# Fitting an antibody to the charged face of a KH domain

How does an antibody grip a surface crowded with lysines and arginines? Their long side chains are flexible and comfortable in water, and each combines a charged tip with a greasy stem. That is the problem at this site on the KH domain of K homology domain-containing protein 4 from Mycosarcoma maydis.

The target sequence: FEVRFQIELANEHREFISGKKNGKVNKVMKQCGVRIKFETFNDYNFLIDVSGNDRNGVLQGLGLLQEELP

The starting antibody Fv: VH: QVELVQSGAEVKKPGESLKISCKGSGYTFRRYLIGWVRQAPGKGLEWMGEIDPKKLDIEYSPSFQGQVTISADKSISTAYLQWSSLKASDTAMYYCARSAWSGTYFQYWGQGTLVTVSS VL: DIALTQPASVSGSPGQSITISCTGTSSDMGDGIYVSWYQQHPGKAPKLMIYEDDLRPSGVSNRFSGSKSGNTASLTISGLQAEDEADYYCSSYDHDNEIFVFGGGTKLTVL

The two are predicted to dock like this:
């Protein structure tokens, strides 16, 4: 069973969260066993989709992403 | 609509210089990376490198470092690939490609520029 | 400089499903590494068919699907049609070496 969260954030935060070539996101995915996808949404915001089979992994992943916000 | 238009085919001799271009339109040029990909006749795709048009930061594949120069002129939304001295082994199709915003895959491709280098 | 391994060729009959594999290492195909797939018809530029392992760009038929398990990604084409005859390349970004890598390409023949 898959747990999934989708979050809308301001485009200005993308670089802080993703790192170069999604490098920070790749580390979070490996560390927490989750899948993280970014989608463009509009001129102001983008979408993050965080999913996984382990609720604790998804929550840990969200926490790590939140720590990258200024 | 996003479009990448490359300069026309080139026939050159070994030792000559060449600069080919890739003009982007339909998007904000500085927001996306432009990569260059080589395809030798009958062969697969090889990433040569890329440029961040906002910062003018350039990454080269180790296989192409020192062999080509990648550059951009953001005032005309154009990226360039340049050789100072062509070799016969440079005969290939050269594509420019615009990355996705993440920079991790190539969303849009130019039509290609065929470069033929022969005596 | 081929980091991703693909079969040289695959074939299928119209209406069948086929799968093209793409195998790499933990640094270019492992957990947290996204794979994209490109279709290239003769004399044409590559076209993005799948990104982020399994997502389709707008305008790409749902007959194309992607998946990844371990260090192997797969492109599956269902309801095979003559127009699907092309070369197919997988690709990823290797963060350890800071390079894009492509597979060697797979020629799909529709018989």
């Amino acid at each position: 069973f898959e747990v999934r969260f989708q979050i809308e954030l301001a485009n200005e935060h993308r670089e802080f969260i993703s790192g170069k070539k999604n490098g920070k996101v790749n580390k979070v995915m490996k560390q927490c066993g989750v899948r993280i996808k970014f989608e463009t949404f509009n001129d102001y915001n983008f979408l993050i989709d965080v999913s996984g089979n382990d609720r604790n992994g998804v929550l840990q992943g969200l926490g790590l992403l939140q720590e990258e916000l200024p | 609509q996003v479009e990448l238009v490359q300069s026309g085919a080139e026939v050159k001799k070994p030792g000559e210089s060449l600069k080919i271009s890739c003009k982007g339109s339909g998007y904000t040029f500085r927001r996306y990376l432009i990569g260059w990909v080589r395809q030798a006749p009958g062969k697969g795709l090889e990433w040569m490198g890329e440029i961040d048009p906002k910062k003018l930061d350039i990454e080269y594949s180790p296989s192409f470092q020192g062999q080509v120069t990648i550059s951009a002129d953001k005032s005309i939304s154009t990226a360039y690939l340049q050789w100072s001295s062509l070799k016969a082994s440079d005969t290939a199709m050269y594509y420019c490609a615009r990355s996705a915003w993440s920079g991790t895959y190539f969303q849009y491709w130019g039509q290609g520029t065929l470069v033929t280098v022969s005596s | 400089d081929i980091a991703l391994t693909q079969p040289a060729s695959v074939s299928g009959s119209p209406g069948q499903s086929i799968t093209i594999s793409c195998t790499g290492t933990s640094s270019d195909m492992g957990d947290g590494i996204y794979v994209s797939w490109y279709q290239q018809h003769p004399g044409k530029a590559p076209k993005l068919m799948i990104y982020e392992d399994d997502l389709r760009p707008s305008g790409v038929s749902n007959r194309f699907s992607g998946s990844k398990s371990g260090n192997t990604a797969s492109l599956t084409i269902s309801g095979l049609q003559a127009e699907d005859e092309a070369d197919y390349y997988c690709s990823s970004y290797d963060h350890d070496n800071e390079i894009f890598v492509f597979g060697g390409g797979t020629k799909l023949t529709v018989l």

HC and LC mark the binder's heavy and light chains, and residues without a chain label belong to the target. Numbering runs sequentially along each chain. All structures and outcomes here are computed predictions, with nothing measured at the bench. Each variant is built on, and compared with, the best design so far, called the template.

## Around the lysine loop

Could LC Y93->E strengthen binding? No, it is predicted to weaken it. The tyrosine rests against K21, in a target loop, and with glutamate the binder cannot be placed reliably. An acid beside a lysine sounds attractive, but this position seems to need a ring against the lysine's stem.

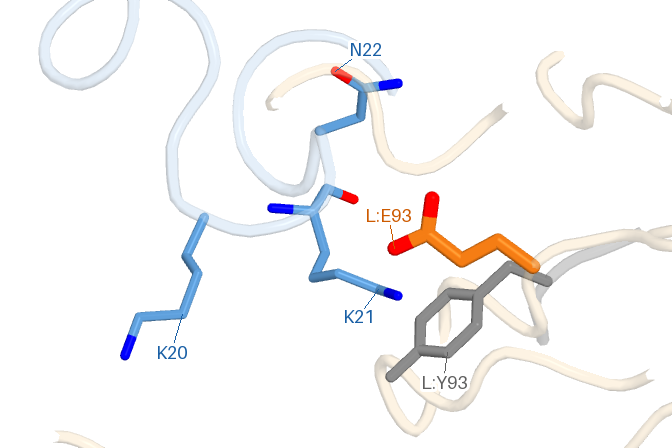
LC Y93->E, with the old side chain in gray, the new one in orange, and target K20, K21 and N22 in blue. Here and below, any dashes link polar atoms that lie close in one sampled model; the text counts only contacts that most of the models share.

Would HC G103->A/LC L55->N count as affinity maturation? Yes, predicted affinity rises sharply, and this becomes the template. HC A103 gives up glycine's backbone hydrogen bond to K21, and LC H95 stops packing on that lysine. However, HC W101 shifts from R14 onto G19 and K20, forming its own backbone bond to K21. LC N55 only grazes K37, as leucine does. A reseated heavy-chain loop is a plausible cause, though neither swap is tested alone.

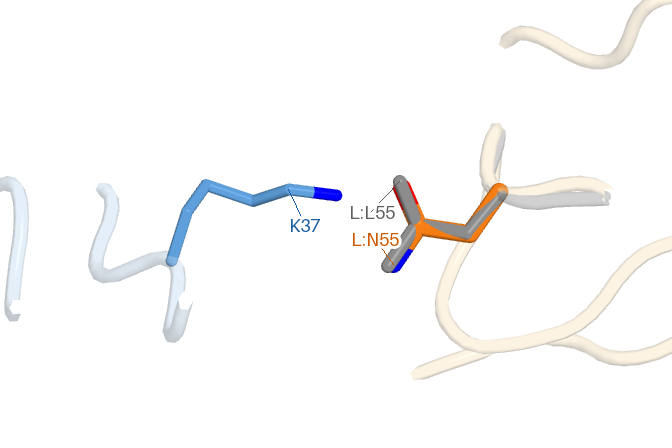
LC L55->N beside target K37, with the old binder overlaid on the new pose.

Is the binder worse after HC E59->D? No, it is expected to bind about the same, so the template stays. The glutamate only brushes K20 in this template, whereas aspartate forms a salt bridge with it, and LC D96 gains another with K30. Such pairs may barely repay the cost of shedding water.

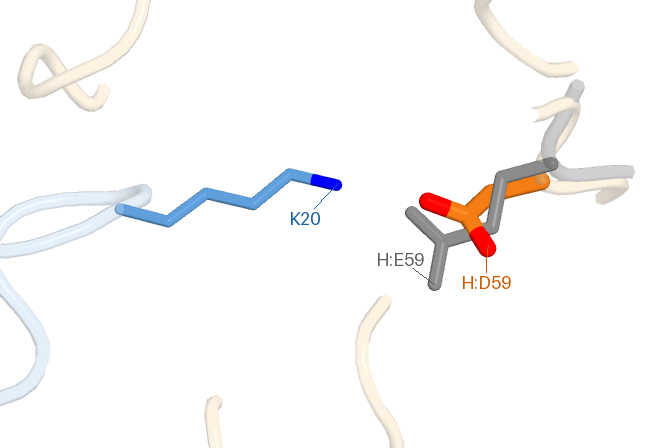
HC E59->D beside target K20.

Should LC Y93->P enhance or reduce affinity? A large reduction is expected. No dependable bound arrangement emerges. Proline removes the ring that lies against K21 and also restricts the backbone, which may distort the light chain's third binding loop, CDR-L3.

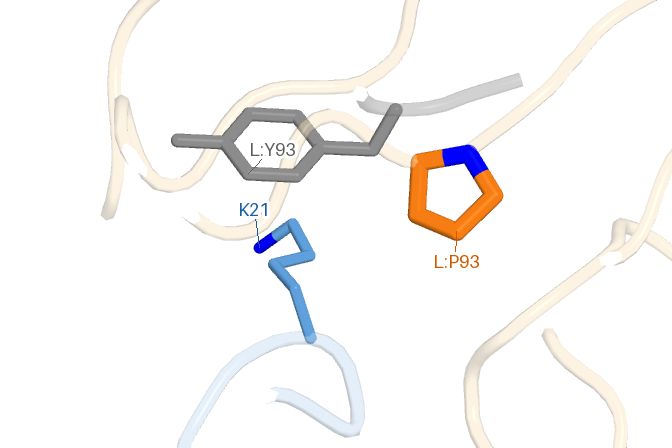
LC Y93->P beside target K21.

## The helices, CDR-L1 and CDR-H3

How does LC G32->S compare with the template? It probably outperforms it, and the swap is carried forward. Serine keeps glycine's backbone hydrogen bond to the helical residue N26, adds one through its side chain, and nestles against M29. The bridge from LC D96 to K30 also appears. A small hydroxyl group seems well matched to the asparagine's amide.

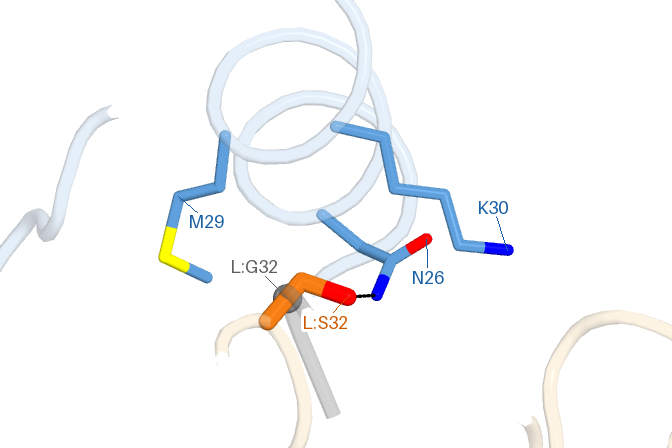
LC G32->S with target N26, M29 and K30.

How does HC S102->N/HC A103->Y change affinity? It probably lowers it greatly. HC N102 loses serine's packing on E15 and its backbone bond to N22. HC Y103 packs against K21, but HC W101 abandons G19, K20 and K21 and returns to R14. New salt bridges from HC E59 to both lysines do not compensate. Added bulk may unseat the loop, with either swap potentially responsible.

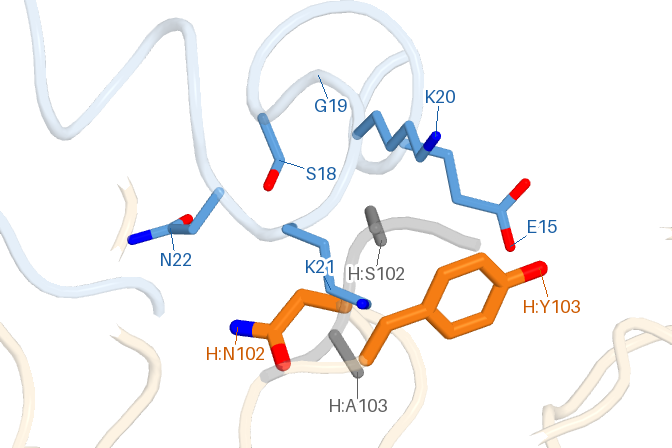
HC S102->N/HC A103->Y with target E15 and S18 through N22.

Could LC S32->L tighten binding? No, it likely loosens it. Leucine might look like a partner for M29, yet it makes no lasting target contact, forfeiting both that packing and the hydrogen bonds to N26. LC K68 also ends up near the similarly charged R35.

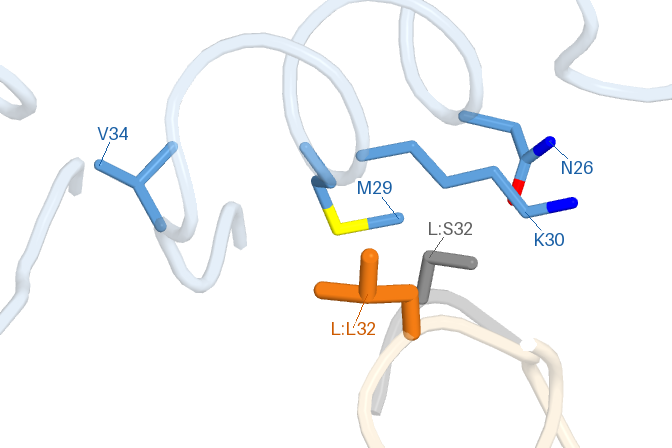
LC S32->L with target N26, M29, K30 and V34.

Would HC S102->G mature affinity? No, predicted affinity stays flat, and serine remains. Glycine preserves the backbone bond to N22 and trades packing on E15 for a backbone hydrogen bond, while LC N55 bonds to the backbone of F38. The serine side chain appears dispensable.

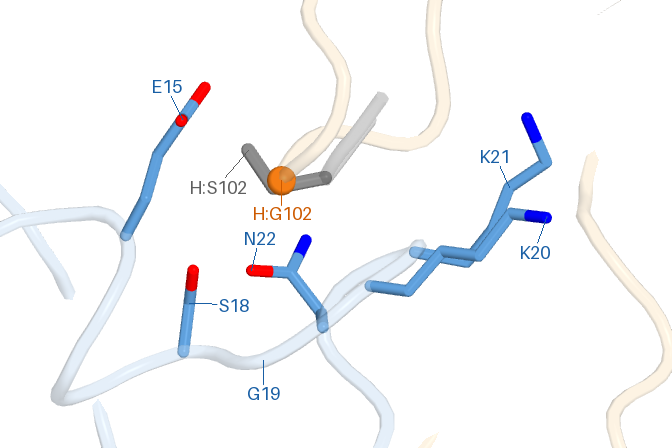
HC S102->G with target E15 and S18 through N22.

## Aromatic rings and acidic side chains

Does HC W101->A/LC Y93->A make a worse binder? Yes, it is predicted to bind far worse. The swaps strip the rings that cover G19, K20 and K21, and the modelled complex becomes uncertain. Lost packing is the likely cause, although the two contributions cannot be separated.

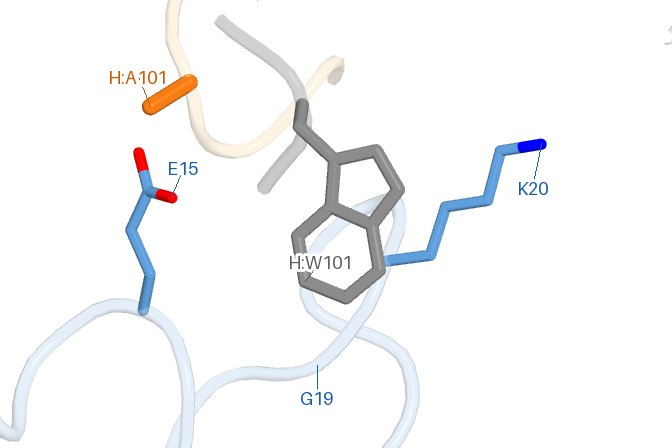
HC W101->A with target E15, G19 and K20, the variant overlaid on the earlier design's pose.

Is LC D53->I likely to enhance or reduce affinity? It is expected to reduce it. The aspartate has no persistent partner in this template, and isoleucine only skims R35. Elsewhere, LC S32 loses its hold on N26 and M29. That indirect loss may outweigh a new bridge from HC R31 to E15 and packing of HC L33 on K20 and K21.

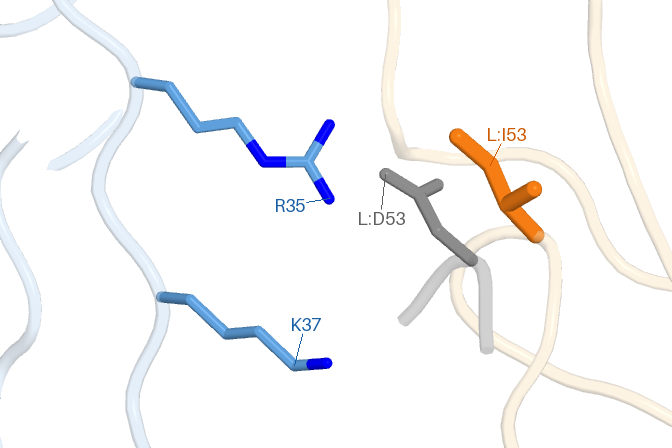
LC D53->I with target R35 and K37.

How does HC E50->I/LC Y93->F measure up to the template? It probably falls far short, with no trustworthy placement on the target. Isoleucine cannot replace the salt bridge from HC E50 to K21, while phenylalanine keeps the ring but drops its hydroxyl. Leaving the lysine's charge unpaired is a reasonable suspect, but the hydroxyl could matter too.

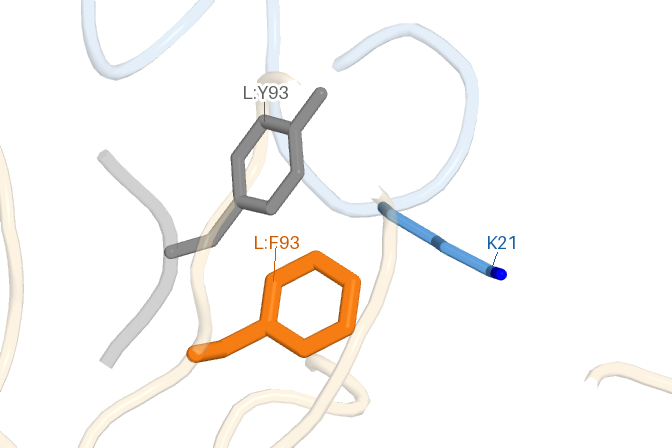
LC Y93->F beside target K21.

What does HC S102->Y do to affinity? It probably raises it, and this variant becomes the template. The backbone bond to N22 survives, while packing moves from E15 to R14 and S18. The ring plausibly offers this helix a broader surface without disturbing the backbone pairing.

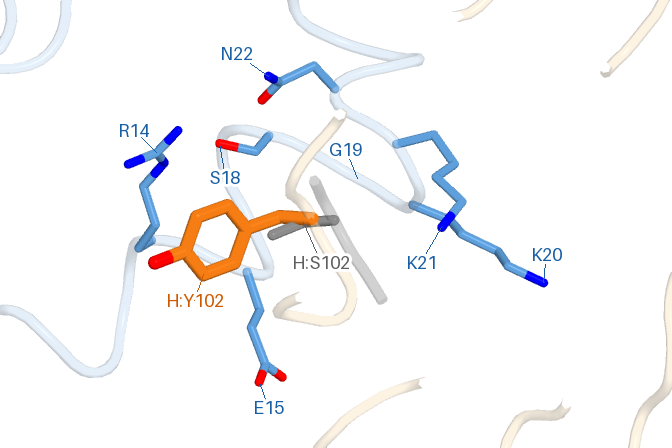
HC S102->Y with target R14, E15 and S18 through N22.

Could LC D53->W boost binding? No, it likely reduces it. In the current template, the aspartate forms a salt bridge with R35 on a target strand. Tryptophan replaces that with packing on M29, R35 and K37, while LC H95 loses its hydrogen bond to N26 and LC D96 its bridge to K30. As with isoleucine, hydrophobic bulk here seems to disrupt polar contacts elsewhere.

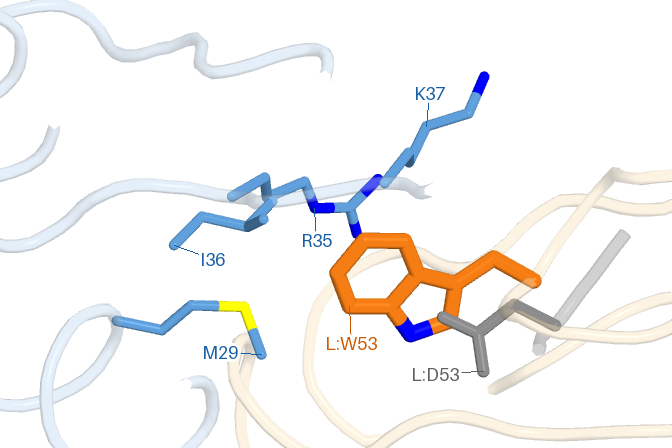
LC D53->W with target M29, R35, I36 and K37.

## The lysine loop and its flanks

Is LC H95->Y an affinity-maturing swap? No, computed affinity holds level, and histidine stays. Tyrosine keeps the hydrogen bond to the backbone of K21 and extends its packing from N26 to K21 and N22. The hydrogen bond to N26 and the bridge from LC D96 to K30 disappear, so gains and losses may cancel.

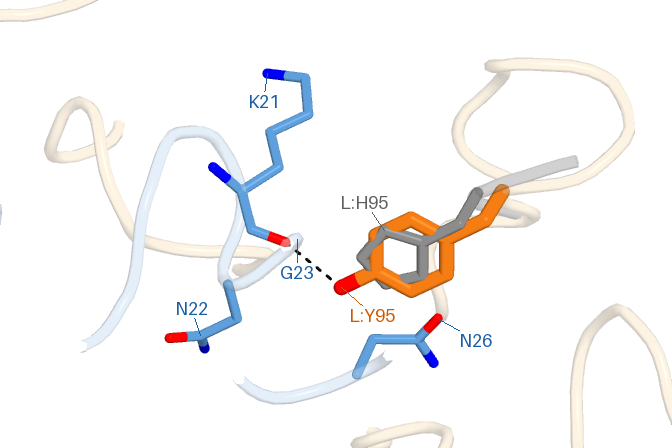
LC H95->Y with target K21, N22, G23 and N26.

Is binding worse after HC L33->A? No, it is predicted to be about the same, and the template is unchanged. Leucine lightly touches K20 and K21, and alanine still just reaches K21, so there seems little to lose. LC D54 picks up a bridge to R35 without evident benefit.

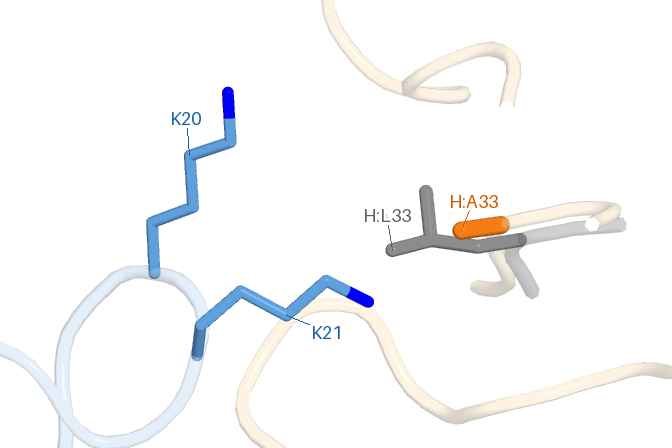
HC L33->A with target K20 and K21.

Should LC E52->V help or hurt affinity? It is expected to hurt. Glutamate forms a salt bridge with R14, whereas valine leans against K37. A small nonpolar contact apparently cannot replace this charge pair.

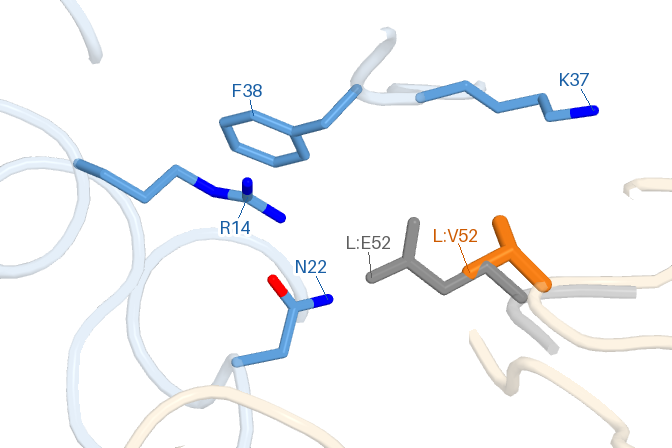
LC E52->V with target R14, N22, K37 and F38.

How does HC Y102->V/LC D96->L fare against the template? It probably matches it, and is not carried forward. HC V102 packs on R14, E15 and S18 and retains the backbone bond to N22. LC L96 loses the bridge to K30, while LC D54 gains one to R35. Valine may substitute adequately for the ring, though the paired swaps could hide opposing effects.

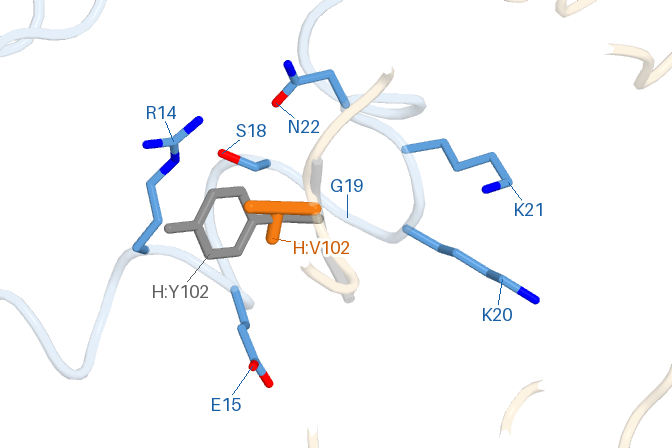
HC Y102->V with target R14, E15 and S18 through N22.

How does HC W101->Y/HC Y102->E affect affinity? It probably lowers it. HC Y101 keeps tryptophan's contacts with E15, G19, K20 and K21. HC E102 holds on to S18 and N22 but no longer packs on R14. That loss, the smaller ring at HC 101, or an acid near E15 could each contribute.

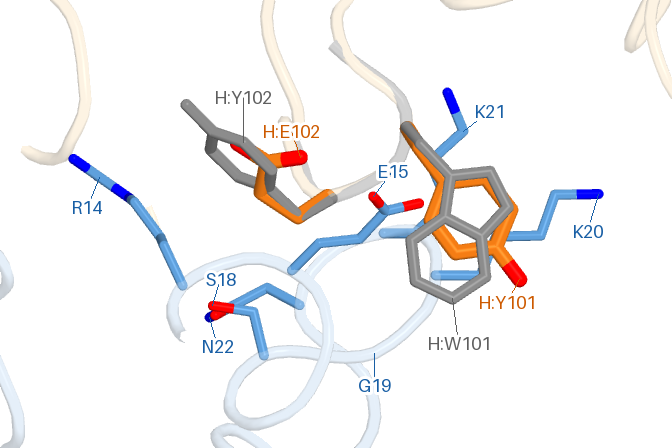
HC W101->Y/HC Y102->E with target R14, E15 and S18 through N22.

## What this surface wants

The best design carries HC S102->Y/HC G103->A/LC G32->S/LC L55->N. It is predicted to bind far better than the start, and its interface is modelled with confidence.

Its sequence: VH: QVELVQSGAEVKKPGESLKISCKGSGYTFRRYLIGWVRQAPGKGLEWMGEIDPKKLDIEYSPSFQGQVTISADKSISTAYLQWSSLKASDTAMYYCARSAWYATYFQYWGQGTLVTVSS VL: DIALTQPASVSGSPGQSITISCTGTSSDMGDSIYVSWYQQHPGKAPKLMIYEDDNRPSGVSNRFSGSKSGNTASLTISGLQAEDEADYYCSSYDHDNEIFVFGGGTKLTVL

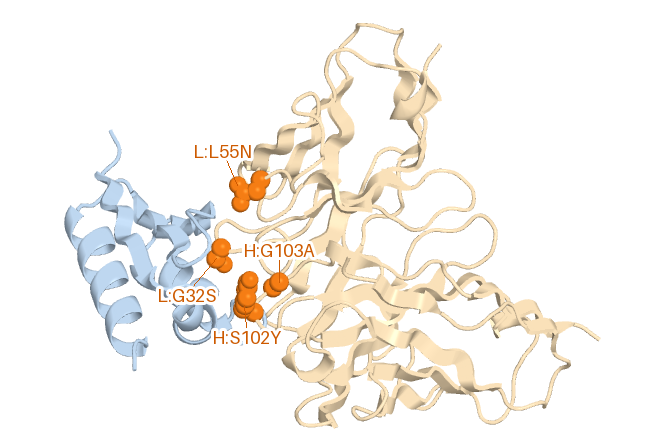
The whole final complex, with the target in pale blue, the binder in pale orange, and side chains that differ from the start as orange spheres.

The predictions favor a binder that surrounds K21, with an acid at HC 50 for its charge and LC Y93, LC F100 and HC T104 packed against it. They also favor a CDR-H3 that pairs backbone to backbone with K21 and N22. That loop does well with tryptophan at HC 101, a small alanine at HC 103 (tested only alongside LC N55), and a side chain at HC 102 that packs on R14 and S18, whether tyrosine or perhaps valine.

On the light chain, the preference is for a small hydrogen-bonding residue at LC 32, facing N26, and acids at LC 52 and LC 53, facing R14 and R35. HC 33, HC 59, LC 95 and possibly LC 96 tolerate the swaps tried, and an extra salt bridge does not guarantee a gain. The predictions argue against removing the ring at LC 93, putting hydrophobic side chains at LC 32, LC 52 or LC 53, and making changes that pull CDR-H3 away from the lysine loop's backbone.